Nanobody mutations against a putative phage phosphohydrolase

The target was a putative metal-dependent phosphohydrolase protein from unclassified Caudoviricetes.

Target sequence, possibly one domain of the protein: MTQHYPLFWKWAHRFLSINNGQELYLLYTEPHRFYHNIDHIERLLGLMEEHVTNVDGRVLDILAAAILFHDAAYYINSKHNEELSAAYGAGKLRNQFNSSELNLLERIILATKSHTHSKWDHYLSLPMKAMLDFDLWDIGSDWNTFYQNTVKIRAEFGNVPTEEFARGRRAFFQTLLDSPRIFREFTDREEQARANLVREYDLLASDTFRKDLDTAAFQLRVSPK

Starting nanobody, numbered sequentially along the chain: QVQLVESGGGLVQAGGSLRLSCAASGSISSFNEIGWYRQAPGKQRELVAVIYNDGKTPYADSVEGRSTISSDNAKNTVYLQLSSLKPEDTAVYYCNAAIVYGGGGGLGDDYWGQGTQVTVSS

Structure prediction before any mutation:
């Protein structure tokens, strides 16, 4: 079945040649990507168009470009995916944005490396706050959606042993729960997100849950796409 | 605990070459990745090249075709060979080594060297 990504192509055609847009599409359709894929990009562009209104058109351009490129590099064993993604995006966009705009675009992408609040949060521009909120949007979904996204992430990390995955995921959840707020601009999902994180944090201690998660992720990895 | 020491920087004329070295105080095979970054005055630190523990070696577009990253596990050293140097390659070059935690959250440990200056004159 052929999928159609109208928002991806709308924004890609605005900034990129046909060849560069196709190159980016192929990156987001790589077979190891179960969560960090073209569907993720399409959803974030949809959130931007729905929620980021009454802003300068150039600010919207920079945010859209940051969304397009923020996961372009995705190696499960890299701590520097965001740096690679930012460098890739800046290289492809150097004729569309001036140096100040490219700096902001790179900073937005780099901000997705960590979602914890800092003393600098009140200096964050609207596009930076929006990007951080949209990148975490799905943690504020209903539980079934939250769990299905965990299955997708587990599938991306399929070569990581079960106990290592659980430990790392619980550590990540703890960093979010230790923050005074998860969401910065669009905050309606805060309570549901915290409930989901606590629930799965506790479930990850269970052998039964970890085994069920591994089974679901394996089924996803071996299913036809 | 792990120390990284860069060397091999200096002044070089445009069109020239340099080999930068990053010597680690411990085994480099214990890291998921080791990379080279650079920072010119007034600019953000940018990636130059990375070597992953699976052998892949991505490069920034700005140095692709002009650079090679490699490792010598016996010497616990990672090298960056730069050729066809340009004045815009002038920067402090930093080595970084990283360990990535599982779980999909991007957490891990990383270690930075003190940097080595590269200056390219025309």
């Amino acid at each position: 079945m052929t999928q159609h990504y109208p928002l991806f192509w709308k924004w890609a055609h605005r900034f990129l040649s046909i060849n560069n847009g196709q190159e980016l599409y192929l990156l987001y359709t790589e077979p190891h990507r179960f969560y960090h894929n073209i569907d993720h990009i399409e959803r974030l562009l949809g959130l931007m168009e729905e929620h980021v209104t009454n802003v300068d058109g150039r600010v919207l351009d920079i945010l859209a470009a940051a969304i397009l490129f923020h996961d372009a590099a995705y190696y499960i064993n890299s701590k520097h995916n965001e740096e690679l993604s930012a460098a890739y995006g800046a290289g492809k966009l150097r004729n569309q944005f001036n140096s100040s705009e490219l700096n902001l675009l790179e900073r937005i992408i780099l901000a997705t490396k960590s979602h914890t609040h800092s003393k600098w949060d009140h200096y964050l521009s609207l596009p930076m706050k929006a990007m951080l909120d949209f990148d975490l949007w799905d943690i504020g979904s209903d539980w079934n959606t939250f769990y299905q996204n965990t299955v997708k992430i587990r599938a991306e990390f399929g070569n990581v042993p079960t106990e290592e995955f659980a430990r790392g995921r619980r550590a990540f959840f703890q960093t979010l729960l230790d923050s005074p707020r998860i969401f910065r601009e669009f905050t309606d999902r805060e309570e549901q997100a915290r409930a989901n994180l606590v629930r799965e944090y506790d479930l990850l201690a269970s052998d039964t849950f970890r085994k069920d998660l591994d089974t679901a992720a394996f089924q996803l990895r071996v299913s036809p796409k | 605990q792990v120390q990284l020491v860069e060397s091999g920087g200096g002044l070089v004329q445009a069109g020239g070459s340099l080999r930068l070295s990053c010597a680690a105080s411990g085994s480099i095979s214990s890291f998921n990745e080791i990379g080279w970054y650079r920072q010119a005055p007034g600019k953000q630190r940018e990636l130059v090249a990375v070597i992953y523990n699976d052998g892949k070696t991505p490069y920034a577009d700005s140095v692709e075709g002009r650079s090679t990253i490699s490792s010598d596990n016996a010497k616990n050293t990672v090298y960056l060979q730069l050729s066809s140097l340009k004045p815009e390659d002038t920067a402090v070059y930093y080595c970084n080594a990283a360990i990535v935690y599982g779980g999909g959250g991007g957490l891990g440990d990383d270690y930075w060297g003190q940097g080595t200056q590269v200056t390219v004159s025309s």

All structures and binding outcomes here were predicted, with no affinity measurements behind them.

The first mutant was E33->D in CDR1. The binder's E33 had packed against and hydrogen-bonded to target S78 and H80, and also bonded to the backbone of K79. The modelled interface improved, and the mutant became the incumbent. D33 kept the bonds to H80 and the K79 backbone, though not the S78 contacts. The binder also gained packing elsewhere, with Y37 on target E83, V50 on H80 and P58 on Y75. The shorter acid may have let the nanobody settle closer while still engaging the target loop.

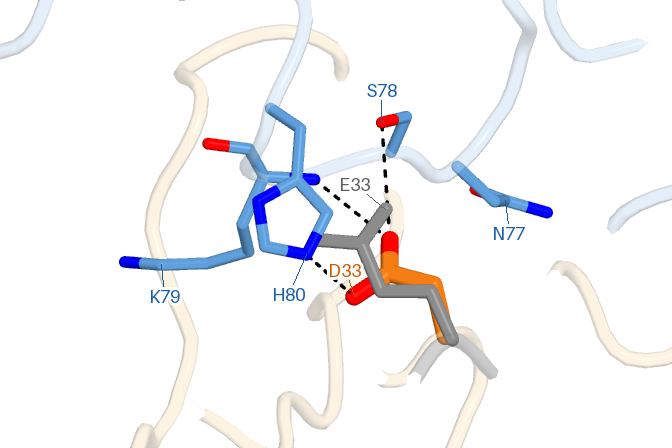
E33->D beside target N77, S78, K79 and H80, with the old side chain gray, the new one orange and target residues blue. Here and below, any dashes link polar atoms that lie close in one sampled model; only those that persist from model to model count as bonds in the text.

G106->V changed a CDR3 glycine that only grazed target K79. The mutant came out far behind in the prediction, and no reliable complex emerged. A branched side chain may have restricted a bend that this glycine-rich loop needed.

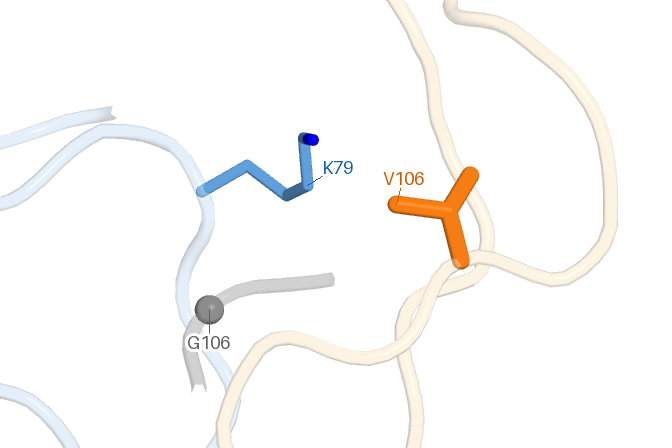
G106->V near target K79, overlaid on the incumbent's pose.

V100->A shortened a CDR3 side chain that had rested on target N77, S78 and K79. Predicted binding was essentially unchanged, so V100 stayed. A100 reached only N77, but binder D61 now packed on target G91, and the backbone of binder G108 bonded to target K79. Those gains may have offset the lost packing.

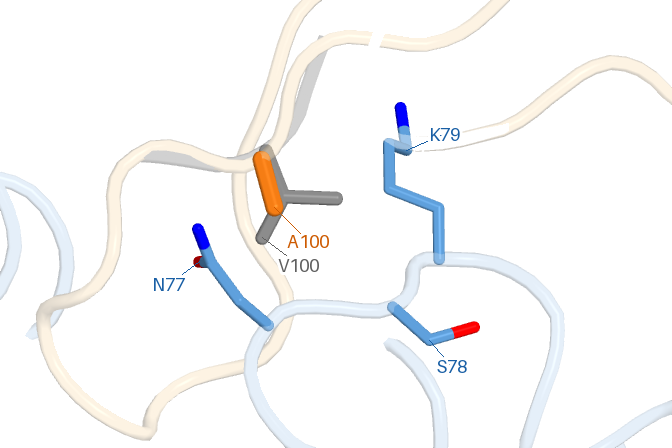
V100->A with target N77, S78 and K79.

In CDR2, Y52->S removed a ring that had packed on target Y75 and S78 and hydrogen-bonded to S78. The mutant came out level with the incumbent in the prediction and was not kept. S52 made no lasting contact with the target, while binder N32 packed on target N77 and the backbone of binder G103 bonded to target R169. The tyrosine apparently contributed little on balance, despite its contacts.

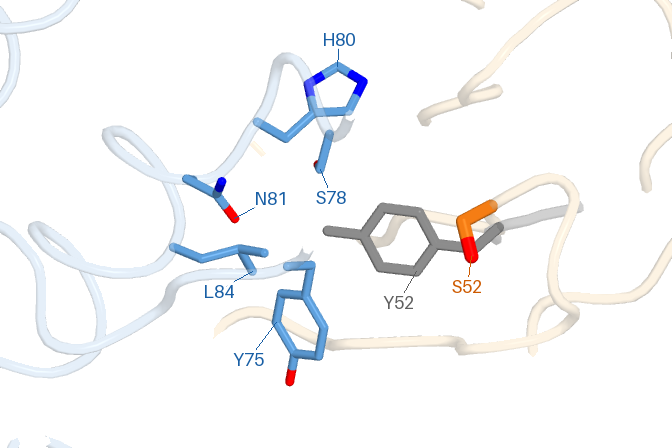
Y52->S with target Y75, S78, H80, N81 and L84.

N32->A took the amide from a CDR1 residue in faint contact with target N77. The modelled interface deteriorated sharply, leaving the nanobody's placement uncertain. So light a contact did not explain the loss, though the asparagine may have helped shape CDR1 next to D33.

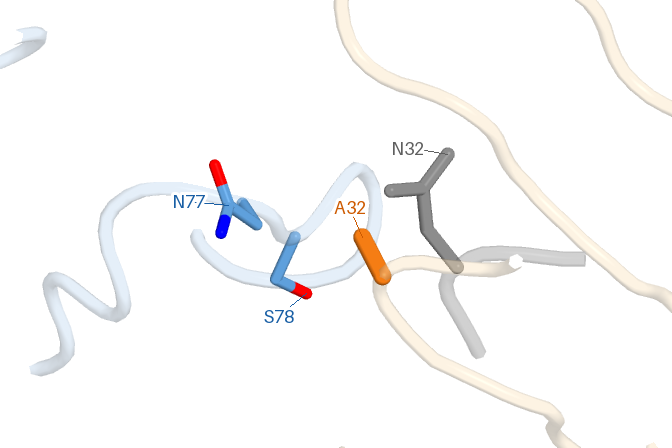
N32->A with target N77 and S78.

The CDR3 mutation Y101->H replaced a tyrosine that just brushed target G168. Predicted binding was much weaker, and the mutant could not be placed with confidence. The contacts offered no clear cause. The larger, more hydrophobic ring might have been supporting the binder's own loop.

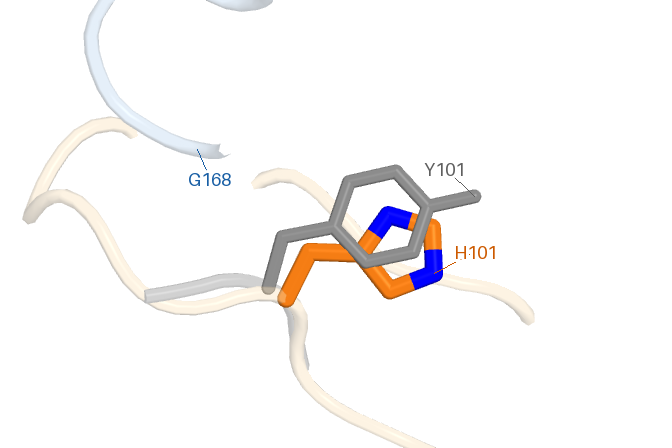
Y101->H near target G168.

G108->P altered another CDR3 glycine at the fringe of target K79. The change was computed to be strongly unfavorable, with no dependable binding geometry. Proline restricts the backbone and lacks an amide hydrogen, and either property could have disturbed the loop.

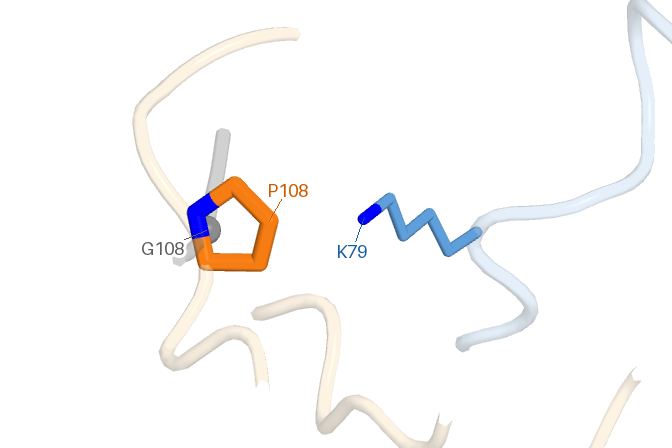
G108->P near target K79.

G104->F put an aromatic ring in the middle of CDR3, where the glycine had lightly touched target I153 and F157. The modelled interaction got much weaker, and no convincing complex was found. Although the neighbors were hydrophobic, the ring may have lacked room, or the loop may have needed glycine's flexibility.

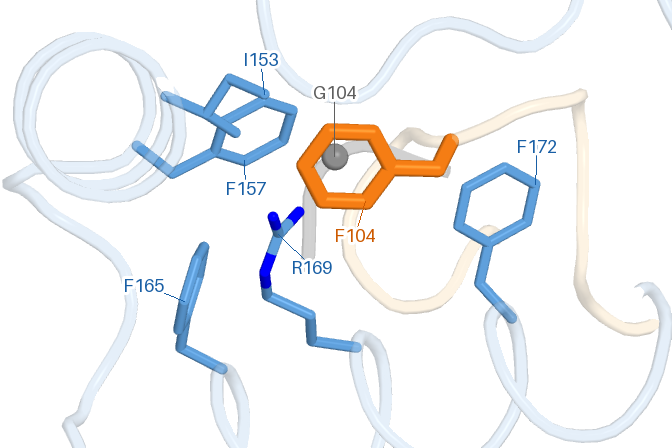
G104->F overlaid on the incumbent's pose, with target I153, F157, F165, R169 and F172.

G104->K gave the same glycine, beside target I153 and F157, a long, flexible side chain with a positive charge. It too fell far behind in the prediction and had no well-defined position on the target. This suggested that the difficulty went beyond the stiffness of a ring.

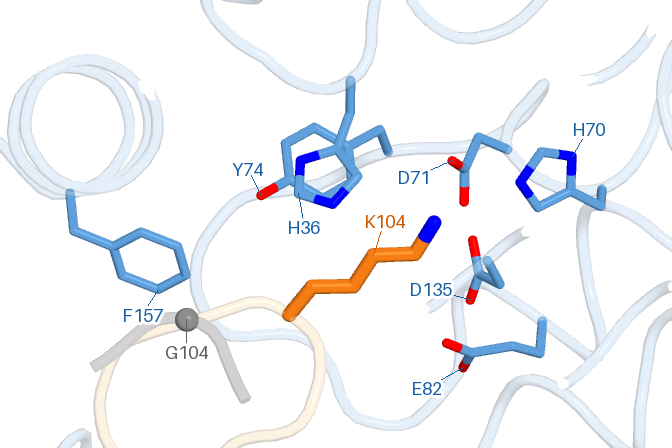
G104->K overlaid on the incumbent's pose, with target H36, H70, D71, Y74, E82, D135 and F157.

G104->T placed a small polar residue at that same light contact with target I153 and F157. The modelled interface again deteriorated badly, and the arrangement was unreliable. Aromatic, charged and small polar replacements had fared alike, which pointed to a need for glycine itself, for reasons of space or backbone geometry.

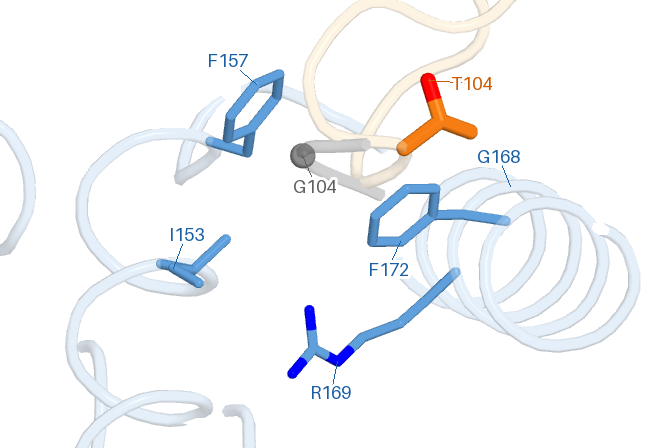
G104->T overlaid on the incumbent's pose, with target I153, F157, G168, R169 and F172.

Y52->M returned to the CDR2 tyrosine that lay against target Y75 and S78 and bonded to the latter. Predicted binding was much stronger, and this mutant, which also carried D33, became the incumbent. M52 packed on Y75 and made no hydrogen bond. Since serine had merely matched tyrosine, removing the ring was probably not enough. A flexible hydrophobic chain seemed to fit against Y75 better than the rigid ring, while supplying packing that serine could not.

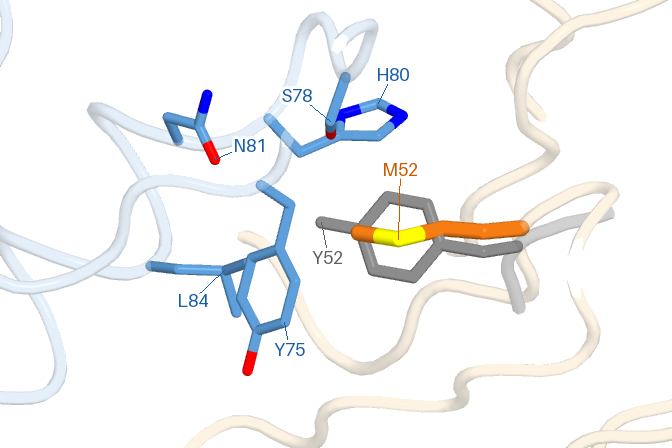
Y52->M with target Y75, S78, H80, N81 and L84.

D110->E lengthened a CDR3 acid that, in the new incumbent, hardly reached target K79. The change was computed to be roughly neutral, and D110 was retained. E110 packed on K79 and formed a salt bridge with it, and the backbone of binder G106 also bonded to that lysine. The cost of shedding water and ordering long side chains may have cancelled the benefit of the charge pair.

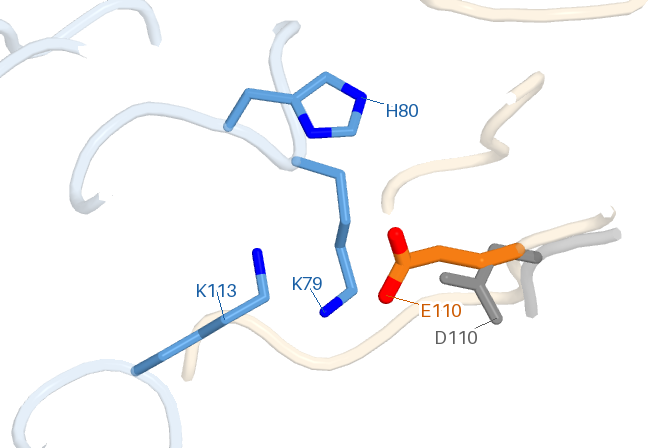
D110->E with target K79, H80 and K113.

N32->Y enlarged the CDR1 asparagine, which by now packed on target N77. The modelled interaction became far weaker, with no trustworthy placement of the binder. As both alanine and tyrosine had been unfavorable, the site probably depended on asparagine's particular size and polarity.

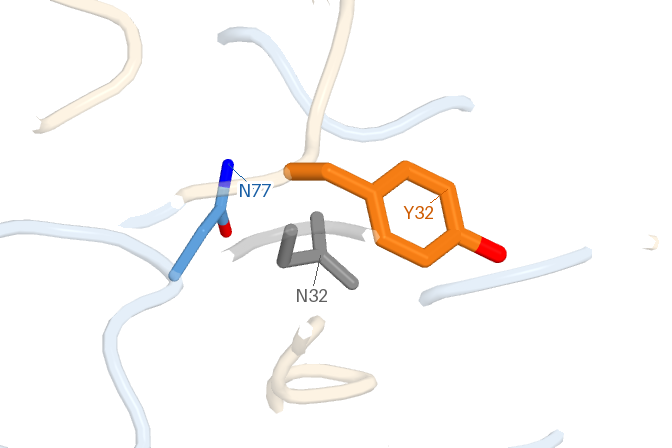
N32->Y near target N77.

G103->D added an acid to CDR3, where the glycine had skimmed target I153, F157, F165, G168 and R169. The mutant landed far behind in the prediction, and its position on the target was unresolved. Although R169 offered a possible partner, the carboxylate may have been crowded into largely hydrophobic surroundings, or the loop may have lost a conformation it needed.

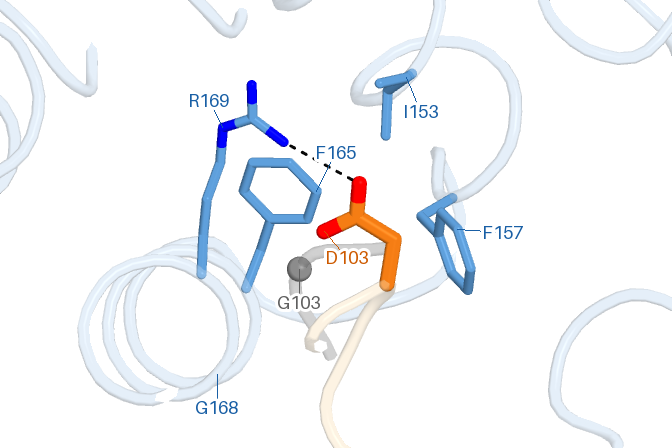
G103->D with target I153, F157, F165, G168 and R169.

G102->H changed the neighboring CDR3 glycine, which had been in loose contact with target V160, E164, F165, G168 and R169. The modelled interface improved, and the mutation was kept. H102 hydrogen-bonded to target N77, E164 and the backbone of I76, and packed on F157 and V160. This position evidently had room for a side chain. Histidine, both flat and polar, probably suited it by linking the target loop to the nearby helical surface.

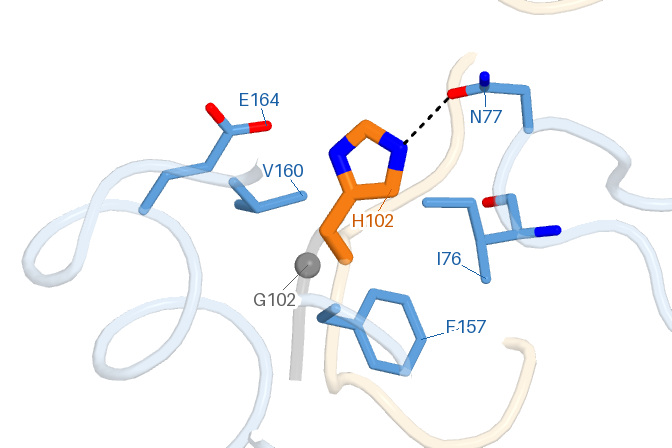
G102->H with target I76, N77, F157, V160 and E164.

The best design combined E33->D, Y52->M and G102->H. Its interface was modelled with confidence, and its predicted binding was much stronger than that of the starting nanobody.

Final sequence: QVQLVESGGGLVQAGGSLRLSCAASGSISSFNDIGWYRQAPGKQRELVAVIMNDGKTPYADSVEGRSTISSDNAKNTVYLQLSSLKPEDTAVYYCNAAIVYHGGGGLGDDYWGQGTQVTVSS

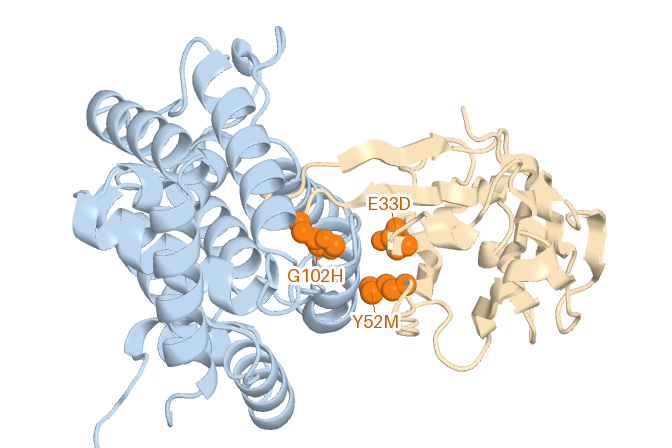
The whole final complex, with the target pale blue, the binder pale orange and side chains that differ from the start as orange spheres.

The predictions favored a binder that gripped the target loop from Y75 to H80 with well-placed polar groups. In the final model, the short acid D33 bonded to target S78, H80 and the K79 backbone, while binder Y37 and N96 also bonded to H80. Binder N32 lay against target N77, and binder A98 and V100 against K79. Hydrophobic packing flanked this center: binder M52 and P58 met target Y75, binder L47, V50 and P58 met L84, and binder L107 rested on helical A171, F172 and T175. Of these packing positions only 52 was varied, and it did best with a flexible hydrophobic side chain. Binder position 102 favored a polar ring able to bond to target I76, N77 and E164 while packing on F157 and V160.

The predictions argued against replacing binder N32, Y101 or glycines 103, 104, 106 and 108, where every mutation tried was strongly unfavorable even though the original contacts were mostly light. Trimming binder V100 or adding a salt bridge from position 110 to target K79 made little computed difference.